# Successive mutations in a minibinder against a Dps-family protein

The starting design was a 66-residue minibinder with two helices joined by a loop, and it had no reliably modelled position on its target, a DNA-binding ferritin-like protein (Dps family) from Bacilli. All structures and changes in binding described here were computed, not measured.

Target sequence: MENKRSLLDCMLGLEEKKVWKAMEARAKELPESYYEDYKALQKYLWISGTGEWEQSKLIFNGLLDLLEELAAEGRQLTDVTGPDVAAFCDELAENKDWRDKYRQKLNKSVKLEEI

Starting design: NNLSKLERKRLWRLLFMILQLLMKLMAELRKNGIDSEEIIEAVVDSMMYVQELMAEIDKLDEEEDQ

Here is the predicted structure of the unmutated complex.
């Protein structure tokens, strides 16, 4: 599927730029700690995602919705996710098959010897 | 660095295409069982840097749009 029409290329480029700028603007309006949370979650999802921009776009907007709500309520991310933030991200993406290795690494690094 | 508005639009699109290619590279690395933390972190760092460049172009556009 090649998009050879210059008008269609312009429309696709402009649309994606608007979407990207809107997401970044939302993120930058977050209080600093919530913005840092967004970037950490985004980094995890870059590692663990499907490689498809359309799915990533949906997930990132969902994260922004959540973080905006938490900021308005004065709640922290872990109040919703619990201690296994990676499990929360996996649930949000609903894509688990290829993540087992990194999921285990994250949980192991956070899971201290309490016994 | 005095890039024209058209040159900035072209660069932004190229950076966005690079970001999408890095996303697909990450997926291919996982498919092929490549789990070197150094390689994965380099690709993710590259993604974050590309995003920073896209943001810098947007800032220049805002300053010019007045």
């Amino acid at each position: 599927m090649e998009n050879k029409r210059s008008l269609l290329d312009c429309m696709l480029g402009l649309e994606e730029k608007k979407v990207w700028k809107a997401m970044e603007a939302r993120a930058k309006e977050l209080p600093e700690s919530y913005y840092e949370d967004y970037k950490a979650l985004q980094k995890y999802l870059w590692i663990s995602g499907t490689g498809e921009w359309e799915q990533s776009k949906l997930i990132f907007n969902g994260l922004l919705d959540l973080l905006e709500e938490l900021a308005a309520e004065g709640r922290q991310l872990t109040d919703v996710t619990g201690p296994d933030v990676a499990a929360f991200c996996d649930e949000l993406a609903e894509n688990k098959d290829w993540r087992d290795k990194y999921r285990q690494k994250l949980n192991k690094s956070v899971k201290l010897e309490e016994i | 660095n005095n890039l024209s508005k058209l040159e900035r639009k072209r660069l932004w699109r190229l950076l966005f295409m690079i970001l999408q290619l890095l996303m697909k590279l990450m997926a291919e690395l996982r498919k092929n069982g490549i789990d070197s933390e150094e390689i994965i972190e380099a690709v993710v760092d590259s993604m974050m840097y590309v995003q920073e460049l896209m943001a810098e172009i947007d800032k220049l556009d805002e300053e010019e749009d007045q």

Each design was made from, and compared with, the baseline, meaning the best design up to that point. Mutations always refer to the binder.

## 1. I40→V

I40→V removed one carbon from a second-helix side chain whose contacts were unknown. The mutation was predicted to be harmless, but it brought no gain and was not kept. The binder's placement remained uncertain.

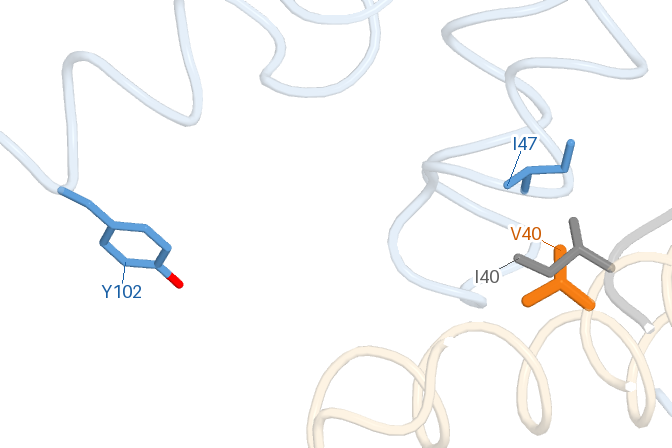
I40→V near target I47 and Y102, with the old side chain in gray, the new one in orange and target residues in blue. Dashes in these pictures mark polar contacts in a single prediction; only those that persist from model to model count as bonds in the text.

## 2. R30→L/I34→Y

R30→L replaced a first-helix charge with a hydrocarbon, and I34→Y put an aromatic ring in the loop. Neither original residue had a defined partner. This design was predicted to bind worse and was discarded. With both poses unresolved, contacts could not explain the loss.

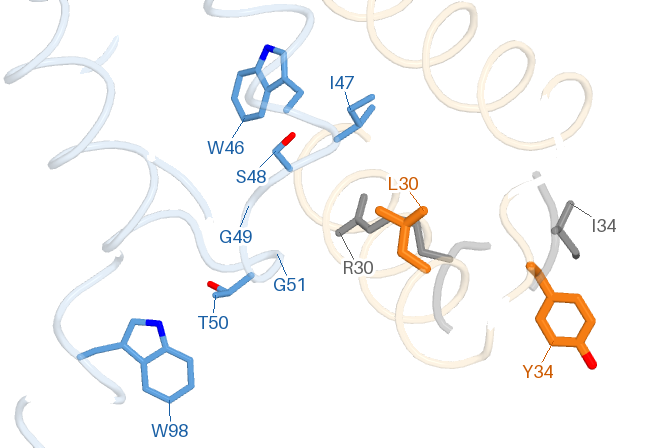
R30→L/I34→Y near target residues W46 to G51 and W98.

## 3. F16→L/E37→R/I40→V

F16→L removed a ring from the first helix, while E37→R reversed a charge and I40→V shortened a side chain in the second. None had established contacts. The combination was predicted to diminish binding and again gave no settled pose. Because I40→V alone had been neutral, the other two were the likelier causes.

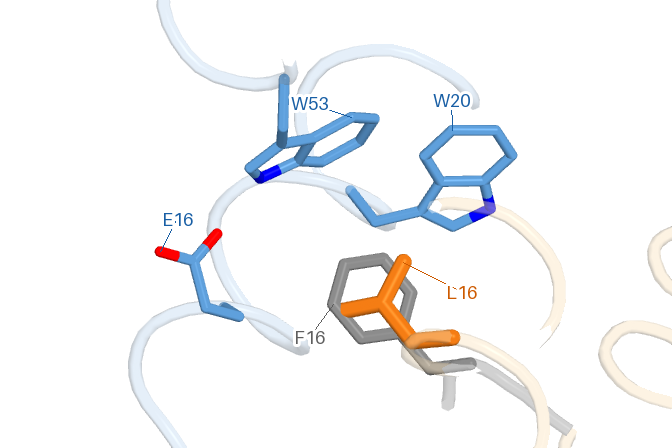
F16→L near target E16, W20 and W53.

## 4. Q51→T

Q51→T exchanged a long, flexible amide in the second helix, with no assignable partner, for a short, branched side chain. The result was expected to be a stronger binder and became the baseline. The binder now adopted a defined pose, with T51 against target W20. Threonine's compact shape and methyl group probably suited the indole ring better than glutamine did.

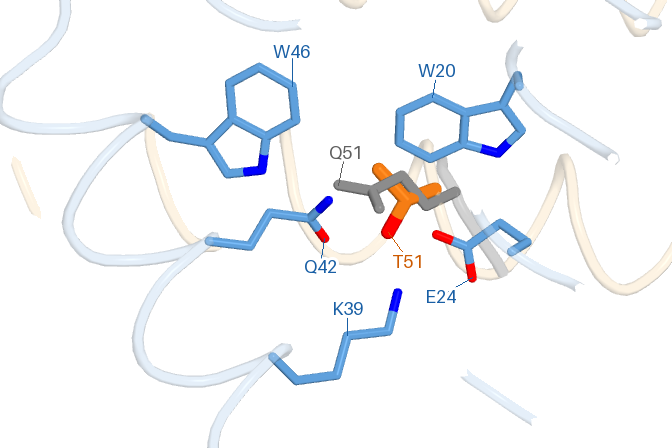
Q51→T among target W20, E24, K39, Q42 and W46.

## 5. E62→L

E62, late in the second helix, only grazed target K21. E62→L was predicted to be harmful and was not retained. The pose became uncertain again. Even with so little direct contact, the acid may have provided a useful attraction to this lysine-bearing part of the target.

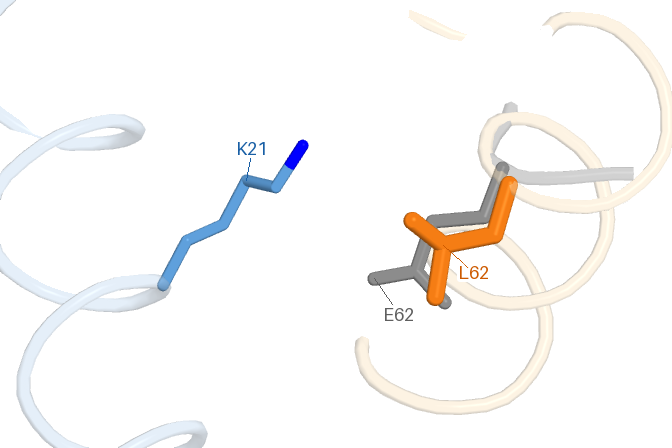
E62→L beside target K21.

## 6. M54→N

M54→N placed a small polar amide where a second-helix methionine had rested on target W20. The design was expected to be a weaker binder, so M54 stayed. No dependable pose remained, plausibly because asparagine was too short and polar to cover the ring as methionine had.

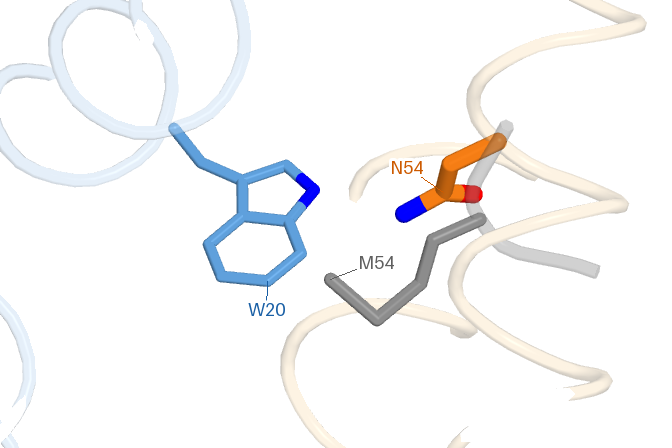
M54→N beside target W20.

## 7. M47→F/A55→L

M47→F/A55→L enlarged two second-helix residues: M47 had packed against target W46, and A55 had just reached target K28. Binding was predicted to be far worse, and the pair was rejected. The model could no longer place the binder reliably. Either the rigid phenyl ring or the bulkier leucine could have crowded the interface, but their effects were not separated.

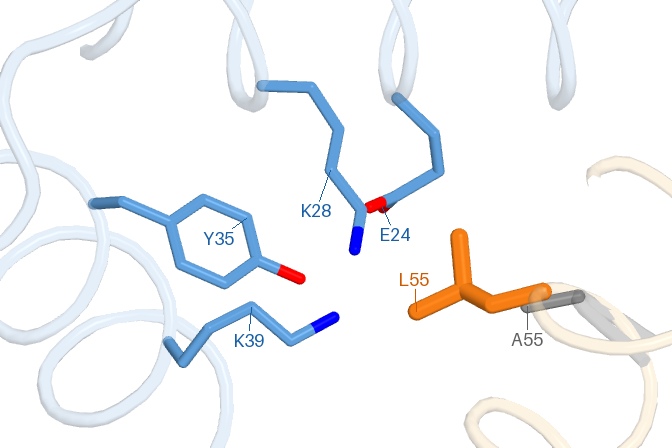
A55→L among target E24, K28, Y35 and K39.

## 8. K24→R/E62→D

K24→R/E62→D preserved both charges. In the first helix, K24 had formed a hydrogen bond to the backbone of target G51 and a salt bridge with target E52, while E62 had lightly touched target K21. Predicted binding was essentially unchanged, and the baseline stood. R24 only brushed its two partners, whereas D62 gained a salt bridge with K21, so a loss and a gain may have cancelled.

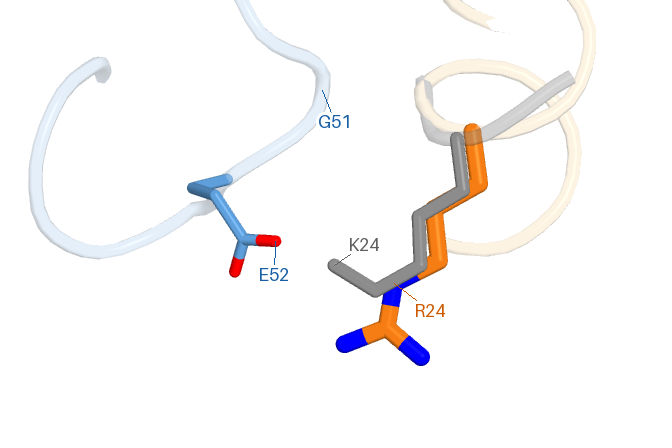
K24→R beside target G51 and E52.

## 9. L19→E/I40→V

L19→E/I40→V altered a nonpolar contact on each helix, L19 having lain against target W46 and I40 against target I47. The pair was predicted to diminish binding sharply and was dropped. The defined pose disappeared. Forcing a carboxylate against tryptophan was the likelier cause, although I40→V had been tested alone only before the binder had a settled position.

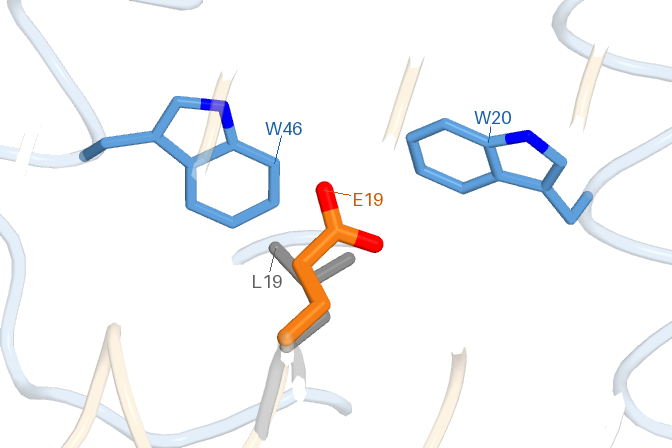
L19→E near target W20 and W46, with the variant overlaid on the baseline pose.

## 10. A27→G

A27→G removed a first-helix methyl group that had skimmed the target loop at G49, T50 and G51. This design was predicted to bind worse and was set aside. Its placement was uncertain, perhaps because glycine both gave up that small contact and made the helix more flexible.

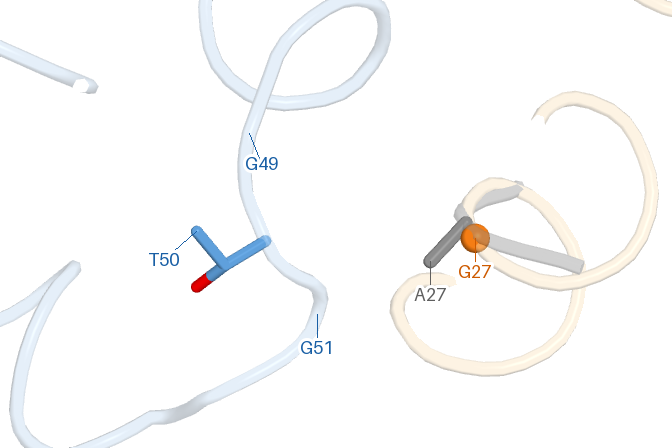
A27→G near target G49, T50 and G51, with the variant overlaid on the baseline pose.

## 11. V44→A/D58→S

V44→A/D58→S shortened two second-helix residues. V44 had packed against target K43, W46 and I47, while D58 had formed a salt bridge with target K17 and lain against target K21. Together the mutations were predicted to boost binding, and both entered the baseline.

The pose shifted. A44 still contacted K43 and I47, and S58 formed a hydrogen bond to target E24. Binder L19 gained packing with target W20, as did binder M48 with target Q42. Meanwhile, binder W12 lost its contact with target E16, and binder D61 its salt bridge with K17. The smaller side chains may have let the helix settle more comfortably, though neither could be credited individually.

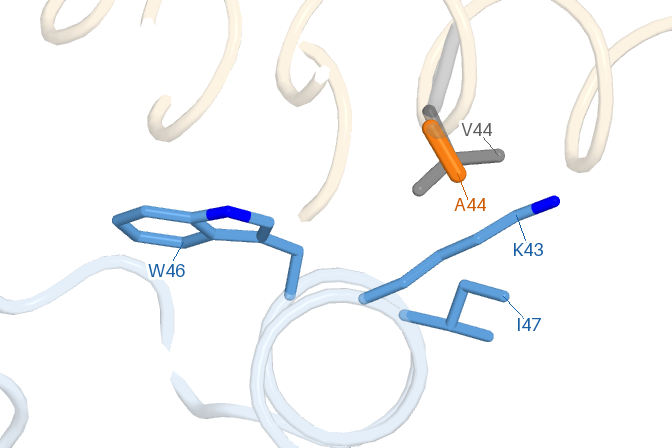
V44→A beside target K43, W46 and I47.

## 12. L53→Q

L53→Q introduced a polar side chain at a second-helix position with no persistent target contact. The change was predicted to be harmless, without being helpful, and was not adopted. Q53 likewise stayed clear of the target, which probably explained the tolerance.

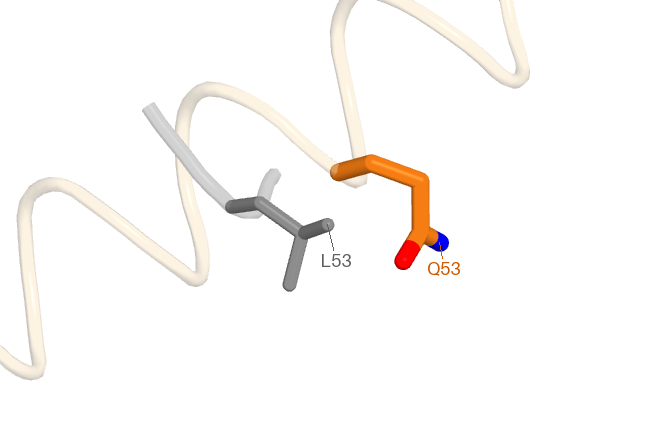
L53→Q, with no target residue close enough to be drawn.

## 13. T51→N

T51→N substituted an amide for the threonine, which in this baseline packed against target W20 and hydrogen-bonded to target K39. The design was expected to be a much weaker binder, so threonine was retained.

N51 still lay against W20 and formed a hydrogen bond to it, but lost the bond to K39. Gains elsewhere did not compensate: binder M48, S58 and D61 reached target W46, K21 and K17, respectively. Since both glutamine and asparagine fared worse than threonine, this site seemed to favor a compact, branched side chain bearing methyl and hydroxyl groups.

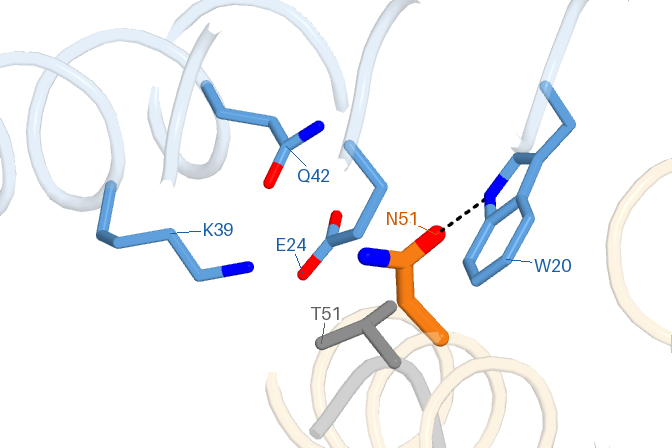
T51→N among target W20, E24, K39 and Q42.

## 14. K9→N/R13→K/E52→D

K9→N/R13→K/E52→D changed two basic residues in the first helix and an acid in the second. K9 had grazed target K17, R13 had held its positive charge close to the same lysine, and E52 had lacked a stable partner. The combination was predicted to be helpful and became the baseline.

N9 packed against target L14 and hydrogen-bonded to K17, K13 lay against target L12, and D52 formed a salt bridge with target K39. Binder W12 regained target E16, binder S58 met target K21, and binder D61 paired with K17 again, although binder L19 left target W20. Reduced repulsion around K17 and the new charge pair at K39 were both plausible contributors, but no design separated them.

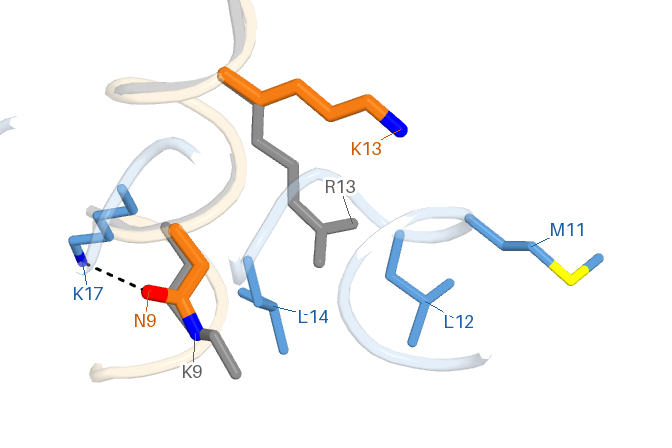
R13→K and K9→N near target M11, L12, L14 and K17, with the earlier binder overlaid on the new pose.

## 15. R10→I

R10→I replaced a first-helix arginine that had made no lasting target contact with a branched hydrocarbon. The design was predicted to bind better, and the mutation was carried forward. I10 made only marginal contact with target L12, hardly enough to explain the gain. Removing another positive charge from the region facing target K17 may also have helped.

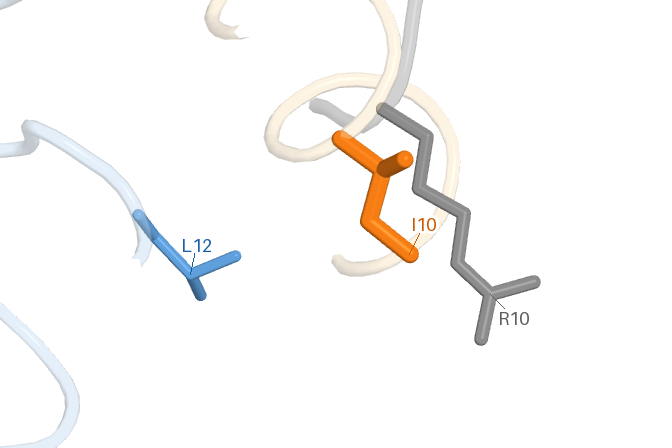
R10→I beside target L12.

## 16. Q20→E/E56→A

Q20→E added a charge to a first-helix residue that just touched target W53, while E56→A removed one from a second-helix residue with no regular partner. The pair was predicted to be harmful and was not kept. E20 still grazed W53 and A56 made no steady contact, so the contacts left the loss unexplained.

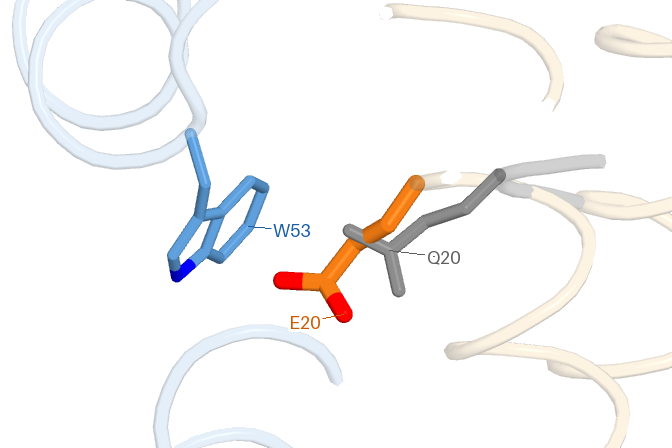
Q20→E beside target W53.

## What the target wants from a binder

The best design was design 15, carrying K9→N/R10→I/R13→K/V44→A/Q51→T/E52→D/D58→S. It had a confidently modelled interface and was expected to be a far stronger binder than the starting design.

Final design: NNLSKLERNILWKLLFMILQLLMKLMAELRKNGIDSEEIIEAVADSMMYVTDLMAEISKLDEEEDQ

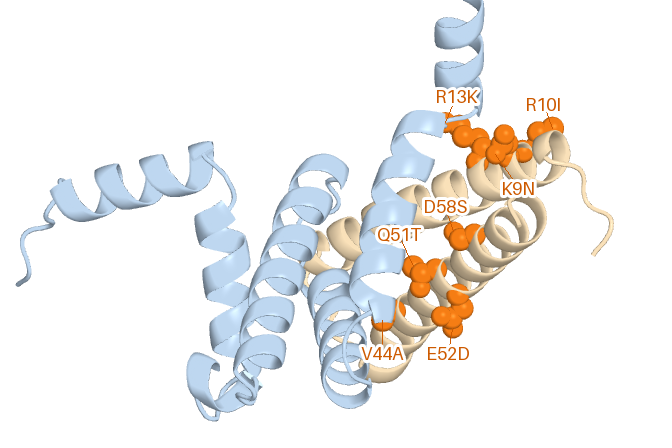
The whole final complex, with the target in pale blue, the binder in pale orange and side chains that differ from the start as orange spheres.

The predictions favored largely nonpolar cover for the target's tryptophans. Binder W12, T51 and M54 covered W20, binder L19, M23 and M47 covered W46, and binder F16 and M23 met W53. Nearby, binder M26, I40 and A44 packed against target I47, and binder R30 hydrogen-bonded to the backbone of target S48. The clearest single-position preferences were threonine at 51, methionine over asparagine at 54, and isoleucine over arginine at 10.

Around this core, the predictions favored acids facing the target's lysines: binder E41 and D45 at K43, D52 at K39, and D61 at K17 and K21. Small polar residues completed the rim, with binder N9 bonding to target K17 and binder S58 to target E24.

The predictions argued against amides at binder positions 51 and 54, glycine at 27 and leucine at 62. On the weaker evidence of combined mutations, they also disfavored an acid at 19, added bulk at 47 and 55, and clustered positive charge near target K17.